# A nanobody on an RNA-binding S4 domain

The surface this nanobody covers, on an RNA-binding S4 domain-containing protein from Mycoplasmoidaceae, is a mix of strands and loops. The strands offer hydrophobic side chains, while the loops carry asparagines and charges of both signs.

Target sequence: MNNSNQKNTVIVKIKSDYIELGKFLKFINVISTGGLSKPFLLENKVLVNNSLEQRRGRKLYDGDVINIKGKTYLLNNH

Starting nanobody: QVQLQESGGGLVQAGGSLRLSCAASGSILSWALMGWYRQAPGKQREFVAISLDELEVSAGSVKGRFTISRDNAKNTVYLQMNSLEPEDTAVYYCNVAQGDGRYWGQGTQVTVSA

Backbone model:
Amino acid sequence: MNNSNQKNTVIVKIKSDYIELGKFLKFINVISTGGLSKPFLLENKVLVNNSLEQRRGRKLYDGDVINIKGKTYLLNNH
Amino acid sequence: QVQLQESGGGLVQAGGSLRLSCAASGSILSWALMGWYRQAPGKQREFVAISLDELEVSAGSVKGRFTISRDNAKNTVYLQMNSLEPEDTAVYYCNVAQGDGRYWGQGTQVTVSA
Repeated sequence: MNNSNQKNTVIVKIKSDYIELGKFLKFINVISTGGLSKPFLLENKVLVNNSLEQRRGRKLYDGDVINIKGKTYLLNNH
Repeated sequence: QVQLQESGGGLVQAGGSLRLSCAASGSILSWALMGWYRQAPGKQREFVAISLDELEVSAGSVKGRFTISRDNAKNTVYLQMNSLEPEDTAVYYCNVAQGDGRYWGQGTQVTVSA
């Protein structure tokens, strides 16, 4: 019963308390440069904790869930 | 506004079990991310388990021992903690994240004695 859907989730480890969404997109290689983050967010559905997010400055913390193009990422700073 | 109240903490011997509860009230969305974090003395607050829609994930350090569950009708999230170890001693915090909002309870102390 526990951990349903967990097999489709990519764990993303960071060393800081948070990472901004634009930097996160570069970190996971969805965009090649930070300057591409705003166009990417405008053209693609990105959810943070099930809410649409289009701001590259949105802060992401430990335990946050990001969905991009049907792929799910779990942020972990441990 | 979301208000969170944890309960169920206490003192338990190693190998024992506890069940934490967190009741949420206020303007909470049925799809909100709800979860448990913990903070031991001198350490950073760390992720323990989260529930979002059908997704339930536990941190590697507690996987197989701690289980998150959720009752949306009561806006309540639970943490079943089994096979407790002294290293699990911490203040456990309930968290709700929805939109830009991130809400925390006051915490409940869990102390595991050898």

Every structure and change in binding described here comes from computation, and none from experiment. Numbering runs sequentially along each chain, not by an antibody scheme. All mutations are in the nanobody, and each trial is built on, and compared with, the best design so far.

## CDR1 and CDR2 along the strands

The first trial, Leu33Val/Ser58Arg, is predicted to destabilize the complex greatly. Leu33 in CDR1 rests against target Asn49 and Val65, while Ser58 in CDR2 only grazes target Gln6. The variant has no reliable binding geometry, so we can only infer that valine falls short or that arginine fits badly.

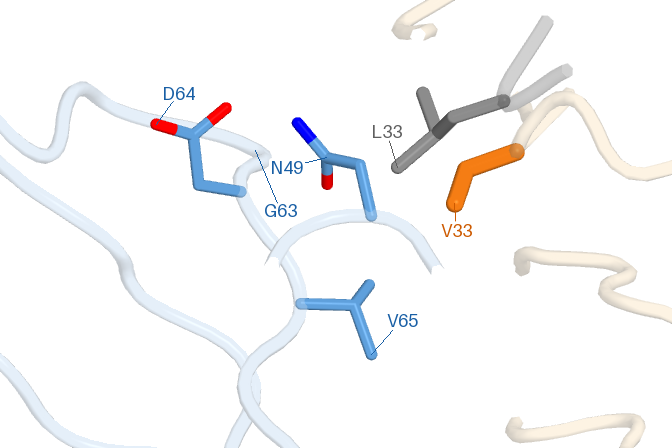
Leu33Val near target Asn49 and Val65, with the old side chain gray, the new one orange and target residues blue. These views use one predicted model apiece and draw its polar contacts as dashes; the discussion ignores those that don't recur across predictions.

With Glu56Pro/Val57Met, predicted affinity is much lower. Glu56 hardly reaches the target, but Val57 lies against its Gln6 and Leu74. The model cannot place this variant with confidence. Proline may distort CDR2, or methionine may suit the site poorly.

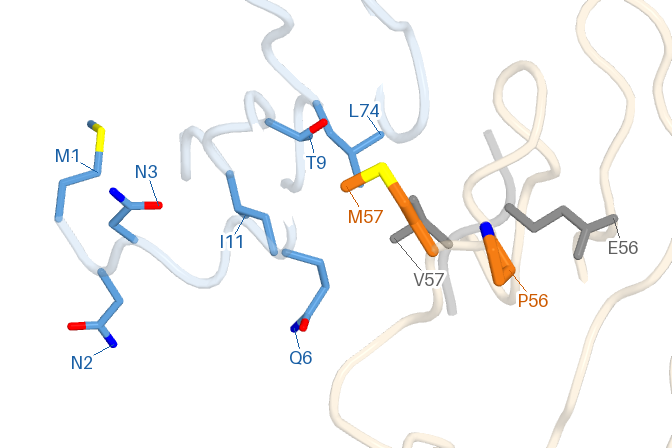
Glu56Pro/Val57Met beside target Asn3, Gln6 and Leu74.

## CDR3 and the charged loop

Glu56Asp/Asp100Arg is expected to reduce affinity, and its placement is uncertain. Shortening Glu56 alters little direct contact. Asp100 in CDR3, however, forms salt bridges with target Arg55 and Arg58, despite the like charge of target Glu53 nearby. An arginine here would probably be repelled by both partners.

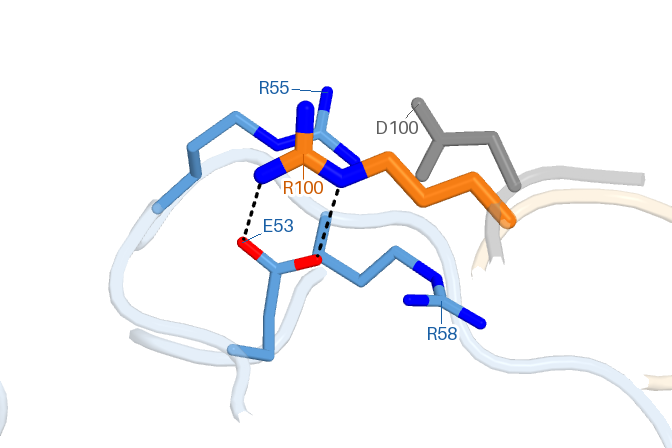
Asp100Arg with target Glu53, Arg55 and Arg58.

Leu55Ser/Gly99Ser is a far poorer predicted binder, with no dependable pose. Leu55 covers target Val65, a job for which serine is small and polar. Gly99 hydrogen-bonds through its backbone to target Arg58, and a side chain might disturb that arrangement. The parent remains the starting design.

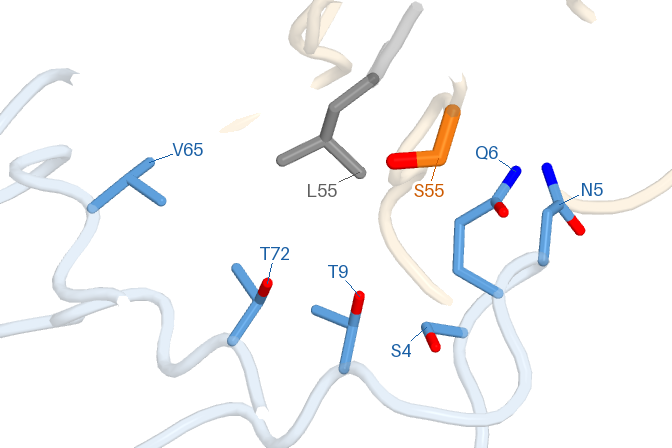
Leu55Ser near target Val65 and Thr72.

## Around target Asn49 and Val65

Leu33Lys/Val57Leu is predicted to stabilize the complex, and becomes the best design so far. Lys33 keeps leucine's contact with target Asn49 and trades the one with Val65 for a hydrogen bond to the backbone of target Gly63. Lysine suits such a spot in principle, having a greasy stem and a polar tip. Leu57 stays on target Leu74 and meets Thr9 instead of Gln6.

Elsewhere, the nanobody's Glu46 gains a hydrogen bond to target His78, its Ala97 settles against target Asn49, and its Arg102 comes near the like charge of target Arg58. The two mutations share the credit.

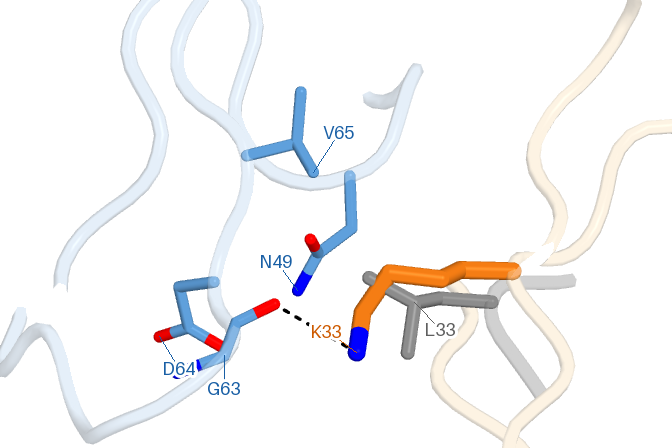
Leu33Lys among target Asn49, Gly63, Asp64 and Val65.

Predicted affinity decreases sharply with Ile50Leu/Arg102Ile, and no trustworthy pose emerges. Ile50 only brushes target Gly63, Val65 and Leu74. Arg102 lies on target Tyr61 and forms a salt bridge with Asp64. Isoleucine cannot make that bridge, which may matter more than relieving the repulsion from target Arg58.

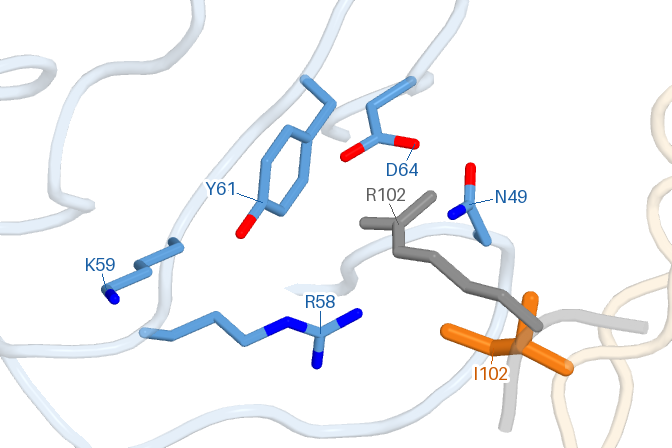
Arg102Ile, overlaid on the earlier design's pose, near target Arg58, Tyr61 and Asp64.

Leu52Tyr/Asp100Thr is expected to reduce affinity substantially. Leu52 nestles among target Asn49, Asn50 and Val65, where a tyrosine ring may be too bulky, and threonine removes the charge that pairs with target Arg55 and Arg58. Either could explain why the variant finds no clear seat.

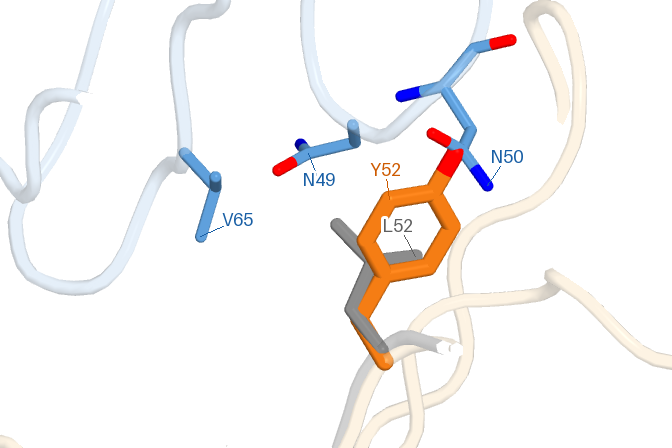
Leu52Tyr, overlaid on the earlier design's pose, near target Asn49, Asn50 and Val65.

For Lys33Gln/Glu56Leu, predicted affinity is far lower and the geometry unresolved. Glu56 has no steady partner to lose, so suspicion falls on position 33. Glutamine is shorter than lysine and uncharged, and may not reproduce the bond to target Gly63.

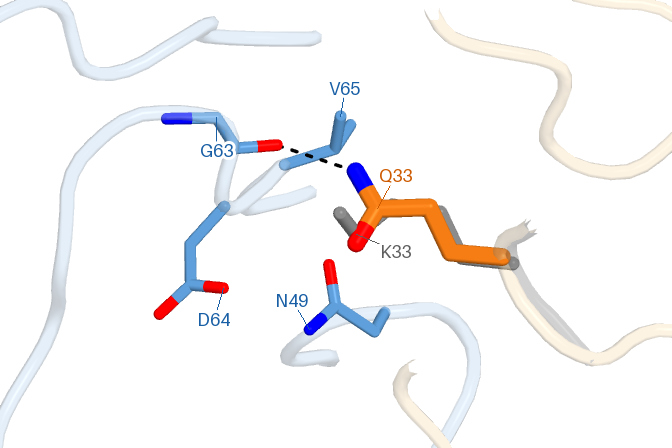
Lys33Gln facing target Asn49 and Gly63.

Ile50Leu/Glu56Lys is a better predicted binder, and both mutations carry forward. Leu50 presses on target Val65, which isoleucine only skimmed, while Lys56 just reaches target Asn5. The gain comes even though the nanobody's Phe47 leaves target Leu74 and its Asp53 loses a hydrogen bond to target Asn50. Closer packing is a plausible reason, though the charge reversal may contribute. Since Leu50 is accepted here, Arg102Ile looks the likelier cause of the earlier drop.

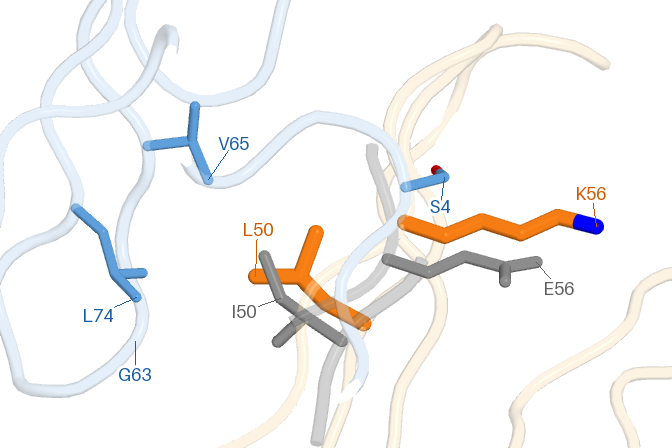
Ile50Leu/Glu56Lys with target Ser4, Gly63, Val65 and Leu74.

## Target Leu74 and the arginine pair

Leu57Phe/Asp100Pro is predicted to destabilize the complex severely, leaving no credible pose. Phenylalanine may crowd the place where Leu57 meets target Leu74. Proline gives up the salt bridges to target Arg55 and Arg58 and also constrains the CDR3 backbone.

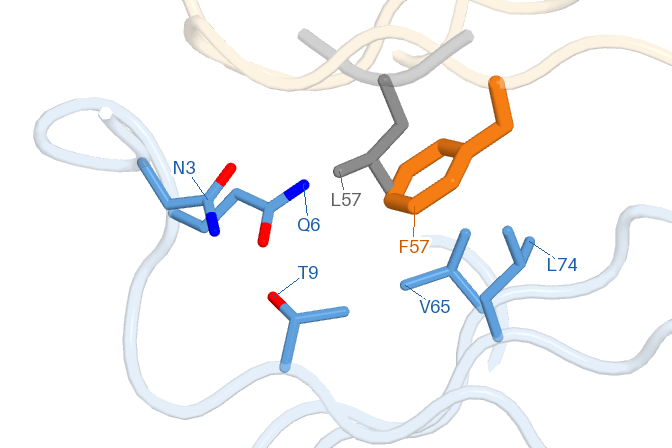
Leu57Phe near target Gln6, Thr9 and Leu74.

Predicted affinity decreases with Lys56Val/Asp100Ser, and this time the contacts can be read. Val56 is as peripheral as lysine was, grazing target Gln6 instead of Asn5. Ser100 makes only faint contact with target Arg55 and Arg58, and the neighboring Gly99 loses its backbone bond to that Arg58. New packing of Phe47 on target Asp62 apparently cannot compensate. This is the clearest sign that the acid at position 100 matters.

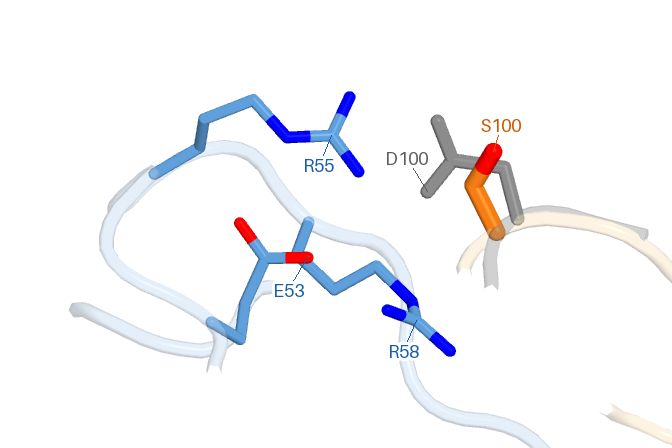
Asp100Ser with target Glu53, Arg55 and Arg58.

Leu55Phe/Gly99Tyr gives much lower predicted affinity and no settled pose. Leu55 now sits loosely by target Thr9, Val65 and Thr72, while the backbone of Gly99 bonds to target Ser51 and Arg58. Such a close backbone approach may leave no room for tyrosine, although the phenylalanine could also be responsible.

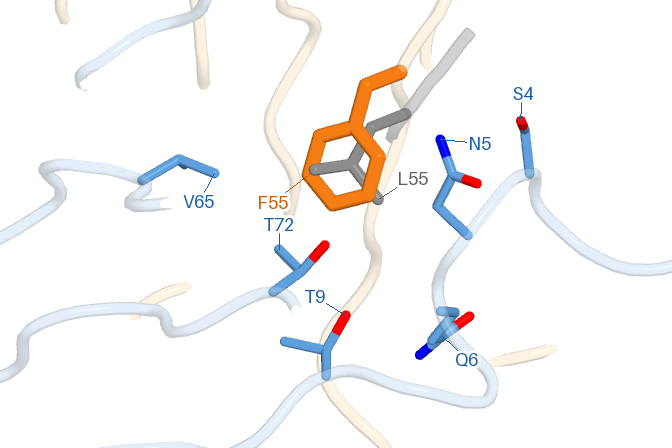
Leu55Phe near target Thr9, Val65 and Thr72.

## Target Gly63 and the Asn50 edge

Lys33Ser/Ser58Tyr is a much poorer predicted binder that cannot be positioned reliably. Lys33 here touches target Asn49 and Val65 while bonding to Gly63, a span that serine probably cannot cover. Tyrosine adds bulk where Ser58 merely brushed target Asn3.

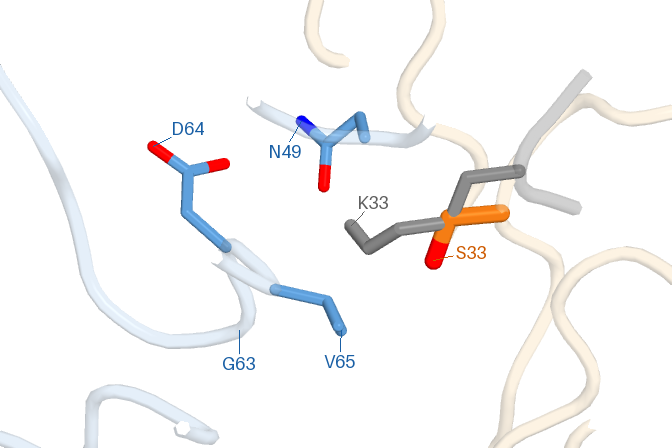
Lys33Ser among target Asn49, Gly63 and Val65.

Lys33Pro/Asp53Gly is expected to reduce affinity steeply, and its binding mode is unclear. Proline has no donor for the bond to target Gly63. Asp53 has only a slight contact with target Asn50 to lose, but glycine could loosen CDR2.

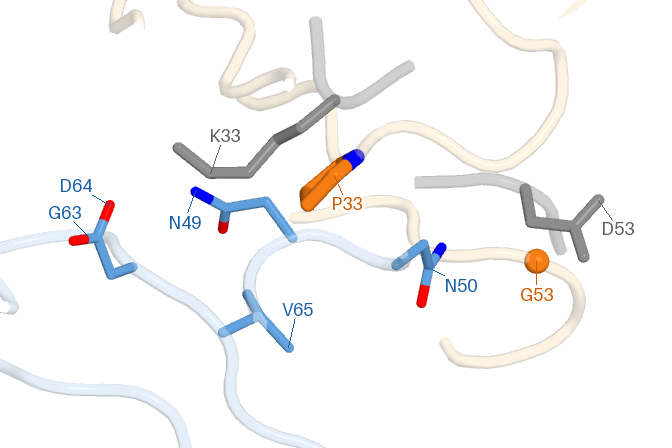
Lys33Pro/Asp53Gly near target Asn49, Asn50 and Gly63.

Predicted affinity increases with Trp31Ser/Asp53Leu, which takes over as the best design so far. The two positions swap roles at target Asn50: Trp31 leaned on it and Ser31 scarcely does, while Leu53 packs where Asp53 hardly reached. Leucine may cover this edge more comfortably, but the contacts alone do not explain the gain.

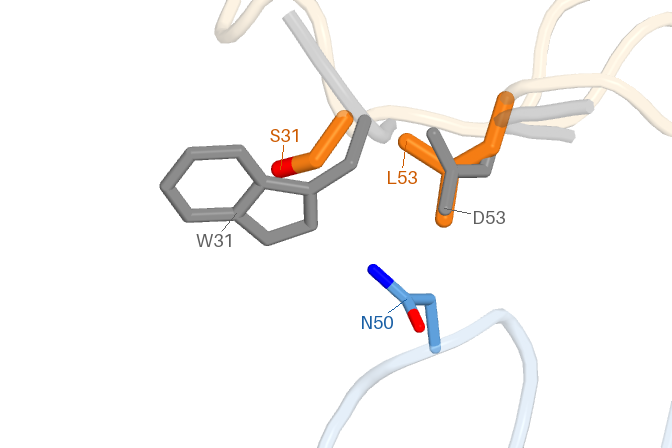
Trp31Ser/Asp53Leu around target Asn50.

Ser31Asn/Lys33Glu is predicted to destabilize the complex strongly, with no convincing pose. Ser31 offers little contact with target Asn50 to disturb. Glutamate, though, cannot donate lysine's hydrogen bond to target Gly63, and would bring a negative charge near target Asp64.

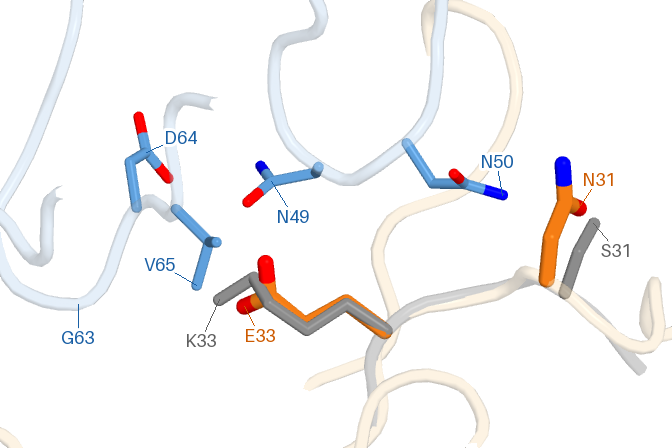
Ser31Asn/Lys33Glu, overlaid on the earlier design's pose, near target Asn50, Gly63 and Asp64.

## What this surface wants

The best design overall carries Trp31Ser/Leu33Lys/Ile50Leu/Asp53Leu/Glu56Lys/Val57Leu. Its predicted affinity is far higher than that of the starting nanobody, although the modelled interface is only moderately certain.

Final nanobody: QVQLQESGGGLVQAGGSLRLSCAASGSILSSAKMGWYRQAPGKQREFVALSLLELKLSAGSVKGRFTISRDNAKNTVYLQMNSLEPEDTAVYYCNVAQGDGRYWGQGTQVTVSA

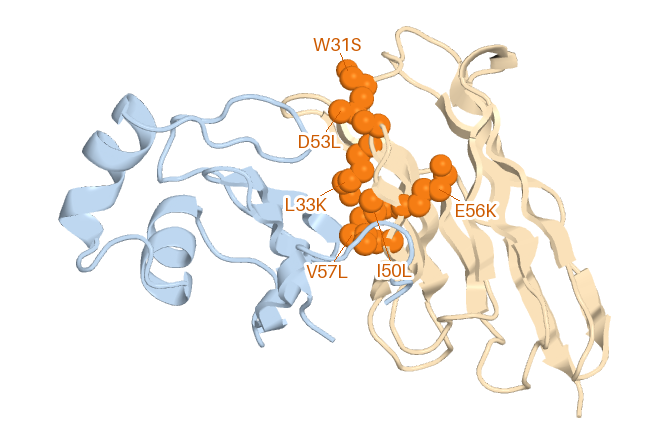
The whole final complex, with the target pale blue, the nanobody pale orange and the changed side chains as orange spheres.

Because mutations came in pairs, preferences at single positions are inferences. The predictions favor a CDR2 rich in leucine, with positions 50, 52 and 55 on target Val65, position 53 on target Asn50 and position 57 on target Leu74. They favor lysine at 33, long enough to lie along target Asn49 and bond to Gly63. Positions 31 and 56 make little contact, and accept serine and lysine respectively.

In CDR3, the predictions favor Gly99 for its backbone bonds, Asp100 for target Arg55 and Arg58, and Arg102 for target Tyr61 and Asp64. The framework residues Tyr37, Glu46 and Phe47, never varied, add hydrogen bonds to target Asp62 and His78.

The changes to avoid, on these predictions, are aromatic rings in place of the CDR2 leucines, a shorter or acidic residue at 33, a side chain at 99, and loss of the charge at 100 or 102.